# Side-chain edits in a minibinder against the sigma factor SigR

The starting design is a 69-residue minibinder with two helices joined by a loop. Its target is the ECF RNA polymerase sigma factor SigR from Eubacteriales.

Target sequence: MEEFMRCYEKIYPQMYRTALFYLQNRQEAEDAVQDAALAAYEKFYQLKEKDKFGPWIMRILANRCKKRMQTWFRREEDIEEISPEQERILSKETDFAMASAVKQVFGELEEEERFIVAFSVLGGYTGEEIADMLNMNHSTIRSKYRRALQKMKKKLEV

Starting design: SREAAEELSKAYEEFEIVNAKVMILLILNHSDEDDEVSPSDEVKARIAEMVAEPFKNFKAAYDRFVASQ

Every structure and binding outcome described here is a computational prediction, not a measurement.

The binder's first helix lays Ala20, Met23, Ile24, Leu26 and Ile27 against a largely nonpolar surface that includes target Met98, Val102, Val121 and Met152. In the loop, binder Val37 rests against target Ile141 and Tyr145. The second helix brings binder Phe55, Phe58 and Tyr62 to target Pro13, Tyr16 and Glu30. All edits are in the binder, and each candidate is made from, and compared with, the best design so far.

1. I24P is less likely to bind than the starting design, by the model. Binder Ile24 lies against target Met98 and Val102, whereas the proline variant cannot be placed reliably. Proline lacks the backbone NH that a helix needs, so it probably distorts the first helix as well as removing a nonpolar contact. Isoleucine stays.

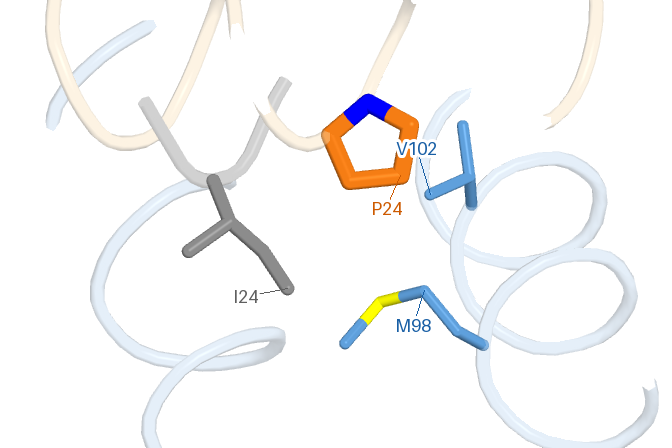
I24P beside target Met98 and Val102, with the old side chain gray, the new one orange and target residues blue. These views use one predicted model apiece and draw its polar contacts as dashes; the text goes by what most predictions agree on, which may be fewer bonds.

2. E16A is predicted to be tolerated, with no gain. Binder Glu16, in the first helix, only grazes target Leu20, Ala99 and Lys103, and alanine retains a faint contact with Ala99. In this pose there seems to be little to lose. The edit is not kept.

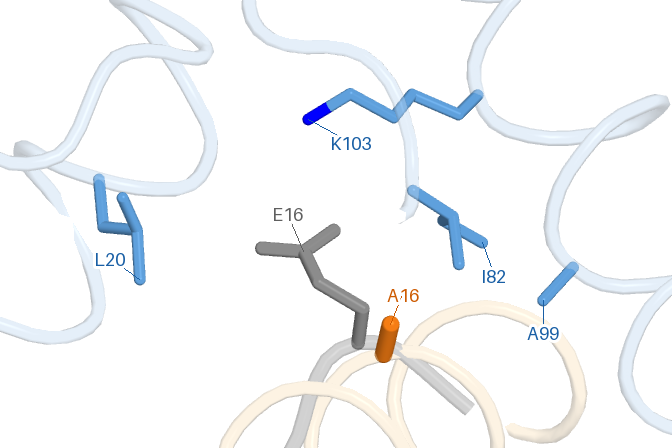
E16A with target Leu20, Ile82, Ala99 and Lys103.

3. The calculation is indifferent to D35V. Asp35 in the binder's loop forms a salt bridge with target Arg146, while valine merely brushes target Arg142. That charge pair appears dispensable, perhaps because water competes well for charges on a loop. The starting design stands.

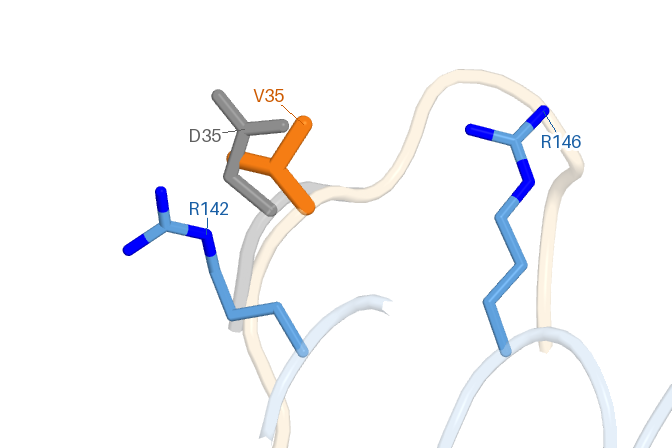
D35V with target Arg142 and Arg146.

4. S9Q leaves the design about as likely to bind, by the model. Binder Ser9, early in the first helix, hydrogen-bonds to target Gln86, and the longer glutamine bonds to target Arg26 instead. Contacts elsewhere are both gained and lost, which suggests an even trade. Serine is retained.

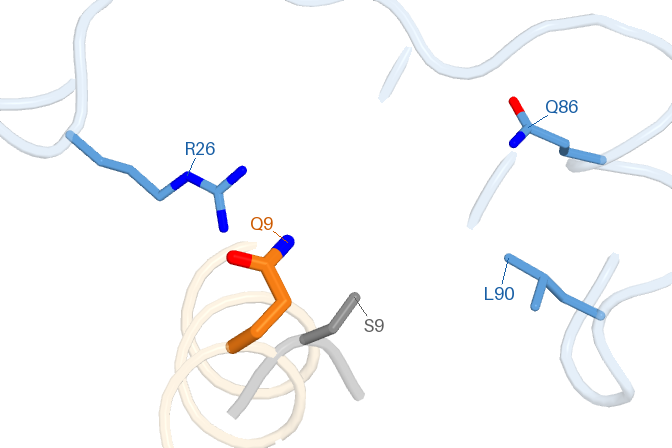
S9Q with target Arg26, Gln86 and Leu90.

5. S9T/D32N is predicted to be neutral. Binder Thr9 gives up the hydrogen bond to target Gln86 and scarcely reaches target Arg26. At loop position 32, aspartate and asparagine both skim target Arg146 and Gln150. Neither the bond nor the charge seems essential here, and neither edit is kept.

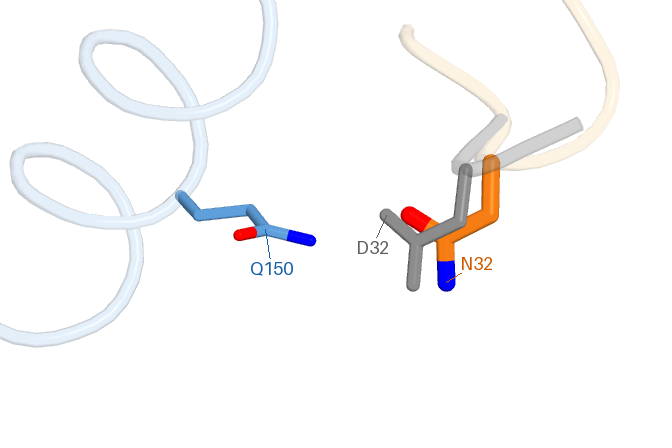
D32N with target Gln150.

6. F15W is neither favored nor disfavored by the calculation. Phe15, in the binder's first helix, covers target Arg17 and Leu20, while the larger tryptophan lies on target Pro13 and Tyr16. The added bulk apparently exchanges one patch for another, and phenylalanine stays.

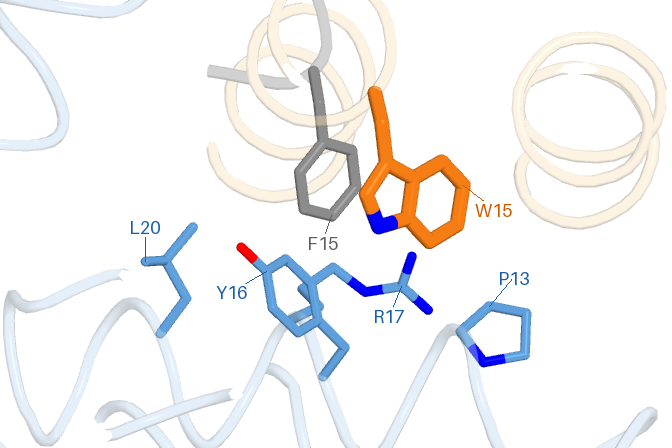
F15W with target Pro13, Tyr16, Arg17 and Leu20.

7. With I17V, the modelled likelihood of binding is essentially unchanged. Both branched side chains reach from the first helix to target Asp95, so isoleucine's extra carbon seems to add little. The starting design remains the best design so far.

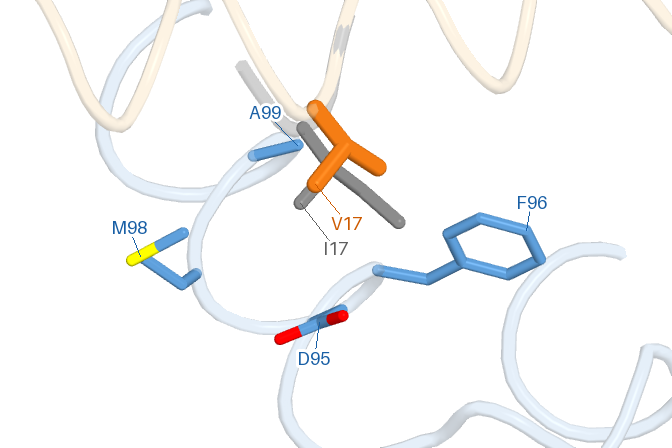
I17V with target Asp95, Phe96, Met98 and Ala99.

8. L26V is predicted to be advantageous. Binder Leu26 touches target Val121 and Leu149, and valine keeps only Val121. Farther back along the first helix, binder Tyr12 gains hydrogen bonds to target Tyr12 and Glu30, and binder Glu16 gains a salt bridge to target Arg26, although some aromatic packing is lost. The shorter side chain may let the helix settle differently. L26V is carried forward.

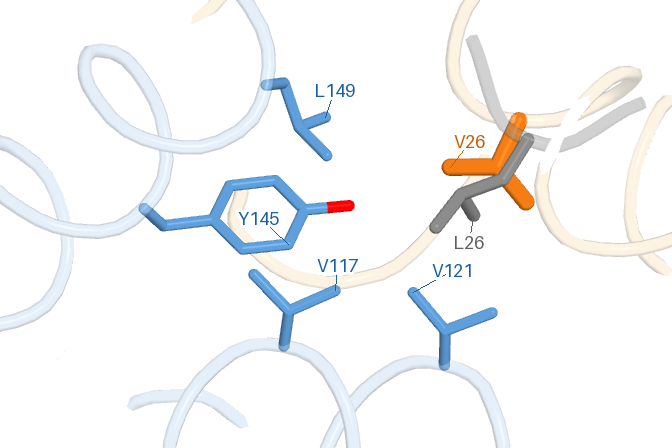
L26V with target Val117, Val121, Tyr145 and Leu149.

9. The calculation strongly favors I17T/Y62R. Binder position 17 keeps its contact with target Asp95 and loses target Leu90. In the second helix, binder Tyr62 had been resting on target Tyr12, whereas arginine lies along target Tyr16 and hydrogen-bonds to it. Threonine may suit its polar neighbor, and arginine offers both a long stem for packing and hydrogen-bond donors, but their contributions cannot be separated. Both edits are carried forward.

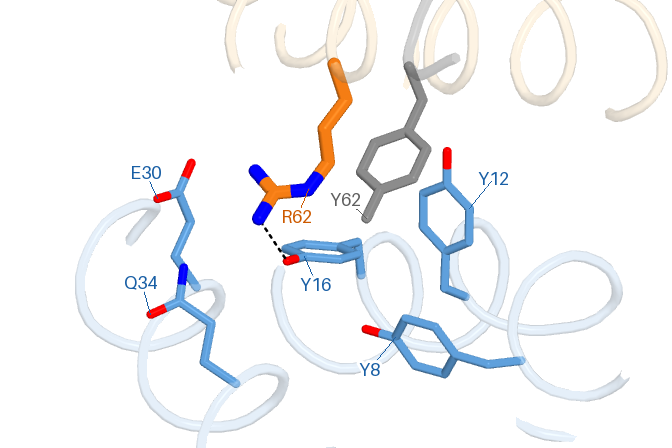
Y62R with target Tyr8, Tyr12, Tyr16, Glu30 and Gln34.

10. I27P is predicted to be severely damaging. Binder Ile27 meets target Met152 and Lys153, and proline keeps both while adding target Leu149, so local contacts do not explain the drop. At the helix's other end, binder Ser9 and Tyr12 lose contact with target Arg26. Proline plausibly disturbs the backbone and shifts the whole helix. The edit is dropped.

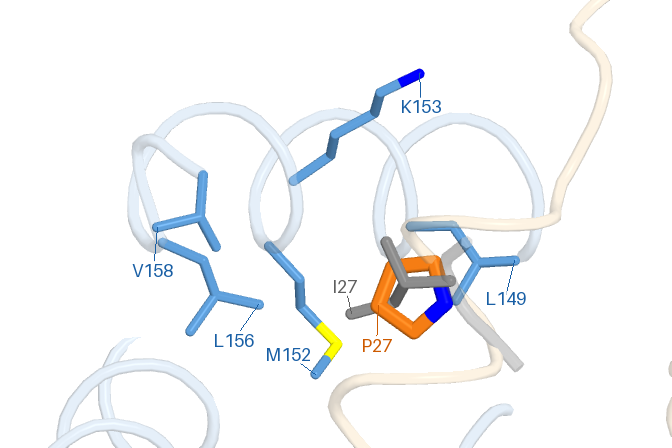
I27P with target Leu149, Met152, Lys153, Leu156 and Val158.

11. By the model, L28F/F58N is far less likely to bind. Late in the first helix, binder position 28 trades target Val158 for Lys153, Leu156 and Glu157. In the second, binder Phe58 had fitted against target Tyr12, Pro13 and Tyr16, while asparagine reaches only target Glu9. Lost aromatic packing, added bulk at 28, or both could be responsible. Neither edit is kept.

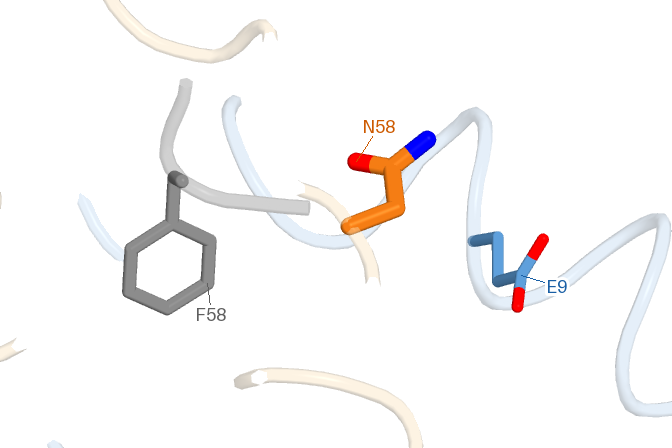
F58N with target Glu9, the old binder laid onto the new pose.

12. F15L/H30Y is predicted to be tolerated. Binder Phe15 now spans target Pro13, Tyr16, Arg17 and Leu20, of which leucine holds only Arg17. In the loop, binder Tyr30 keeps histidine's contacts with target Tyr145 and Leu149 and adds Arg146. The effects may cancel or may both be small, and the pair is set aside.

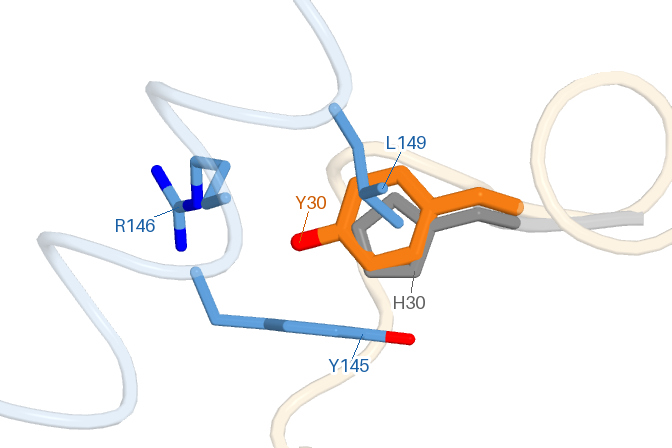
H30Y with target Tyr145, Arg146 and Leu149.

13. Y12K/T17R comes out level in the calculation. Binder Lys12 replaces tyrosine's hydrogen bond to target Glu30 with a salt bridge, keeping target Tyr16 but losing Leu20 and Arg26. Binder position 17 moves from target Asp95 to Phe96 and Ala99. The new charge pair may compensate for lost ring packing. The best design so far is unchanged.

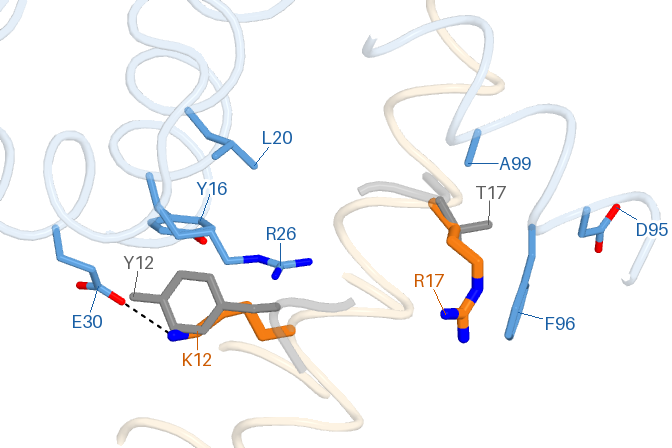
Y12K/T17R with target Tyr16, Leu20, Arg26, Glu30, Asp95, Phe96 and Ala99.

14. D32Y is disfavored by the calculation. Asp32 in the binder's loop now hydrogen-bonds to target Gln150, and tyrosine replaces that bond with packing against target Leu149 and Gln150. Binder Ser9 and Tyr12 also lose target Arg26, suggesting that accommodating the ring shifts the binder. Aspartate stays.

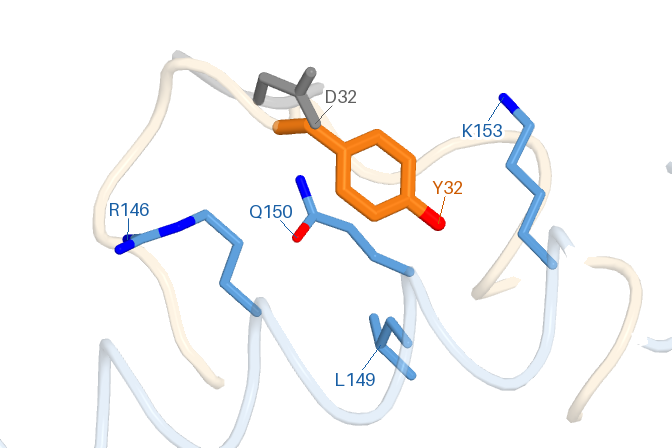
D32Y with target Arg146, Leu149, Gln150 and Lys153.

15. N19L/D35Q is no more or less likely to bind, by the model. In the first helix, binder Leu19 fits against target Arg17, Phe21 and Leu122 as asparagine did, but without the hydrogen bonds to Arg17. Loop position 35 stays at the fringe of target Arg142. Filling the space at 19 may matter more than bonding there. Neither edit is adopted.

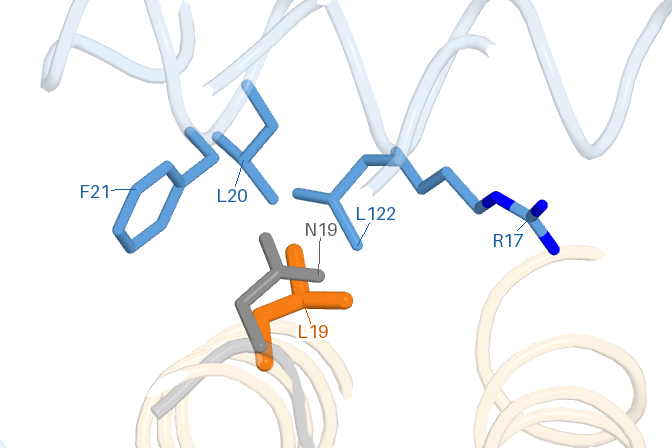
N19L with target Arg17, Leu20, Phe21 and Leu122.

16. The prediction for K21R is neutral. Lysine and arginine both form a salt bridge from the first helix to target Asp95, and arginine also leans on target Met98. Either positive side chain appears to serve, and lysine remains.

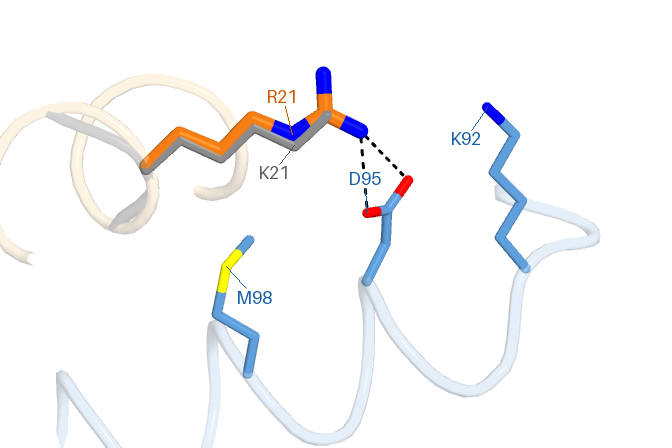
K21R with target Lys92, Asp95 and Met98.

17. The calculation strongly disfavors D63Y. Asp63, in the binder's second helix, sits near the like charge of target Glu9, and tyrosine finds no stable partner on the target. Removing a repulsion would be expected to help, so these contacts do not explain the result. Several first-helix contacts are lost, hinting at a wider change of pose. The edit is discarded.

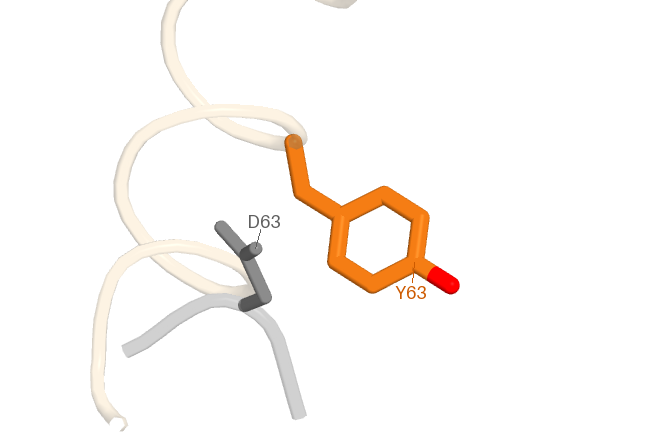
D63Y, the old binder laid onto the new pose, with no target residue near enough to draw.

18. F55D makes the design more likely to bind, by the model. Binder Phe55, in the second helix, lies against target Pro13, Gln14 and Arg17. Aspartate keeps the Pro13 contact and forms a salt bridge with Arg17, while binder Asn19 loses some of its contact with that arginine. A complementary charge seems to suit this partly polar patch better than a ring. F55D is carried forward.

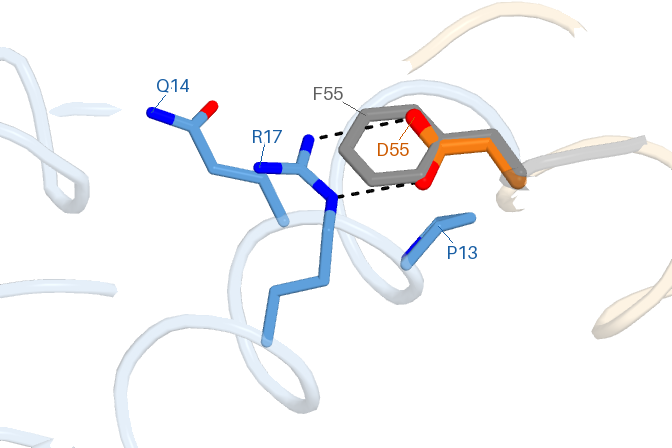
F55D with target Pro13, Gln14 and Arg17.

19. I24V/V51D is predicted to be tolerated, without benefit. Binder Val24 keeps target Met98 but no longer reaches Val102. In the second helix, binder Asp51 adds a salt bridge to the contact that valine made with target Arg17. That arginine already pairs with binder Asp55, so another acid may add little, or lost packing may offset it. Neither edit is kept.

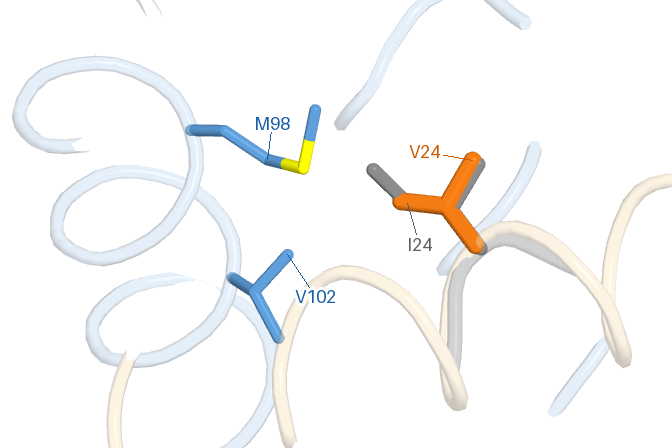
I24V with target Met98 and Val102.

The best design overall is candidate 18, which carries I17T/L26V/F55D/Y62R. By the model it is far more likely to bind than the starting design, and its interface is predicted with confidence.

Final design: SREAAEELSKAYEEFETVNAKVMILVILNHSDEDDEVSPSDEVKARIAEMVAEPDKNFKAARDRFVASQ

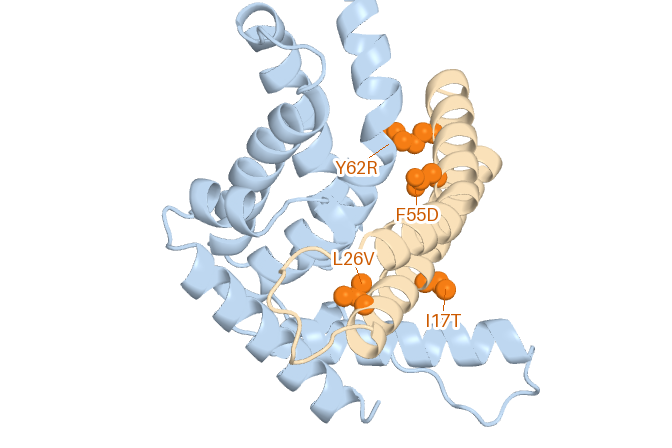
The final complex, with the target pale blue, the binder pale orange and side chains that differ from the start as orange spheres.

Against SigR, the predictions favor an unbroken first helix with a nonpolar face. Binder Ala20, Met23, Ile24 and Ile27 cover the surface around target Met98, Val102 and Met152, and valine is preferred to leucine at binder position 26. In the loop, binder Val37 sits against target Ile141 and Tyr145, and a small polar residue at binder position 32 suits target Gln150. Binder positions 20, 23 and 37 were never varied, so their importance is inferred from contacts alone.

Around this core, the favored design matches the target's charges: binder Glu16 with target Arg26, binder Lys21 with target Asp95, binder Asp55 with target Arg17, and binder Lys59 with target Glu9. Binder Arg62, favored together with Thr17, ends up paired with target Glu30, while binder Phe58 supplies a ring against target Tyr12 and Tyr16.

The predictions argue against proline at binder positions 24 and 27, tyrosine at 32 and 63, and the combination L28F/F58N. They also give no automatic reward for bulk, since smaller side chains are preferred at both 26 and 55.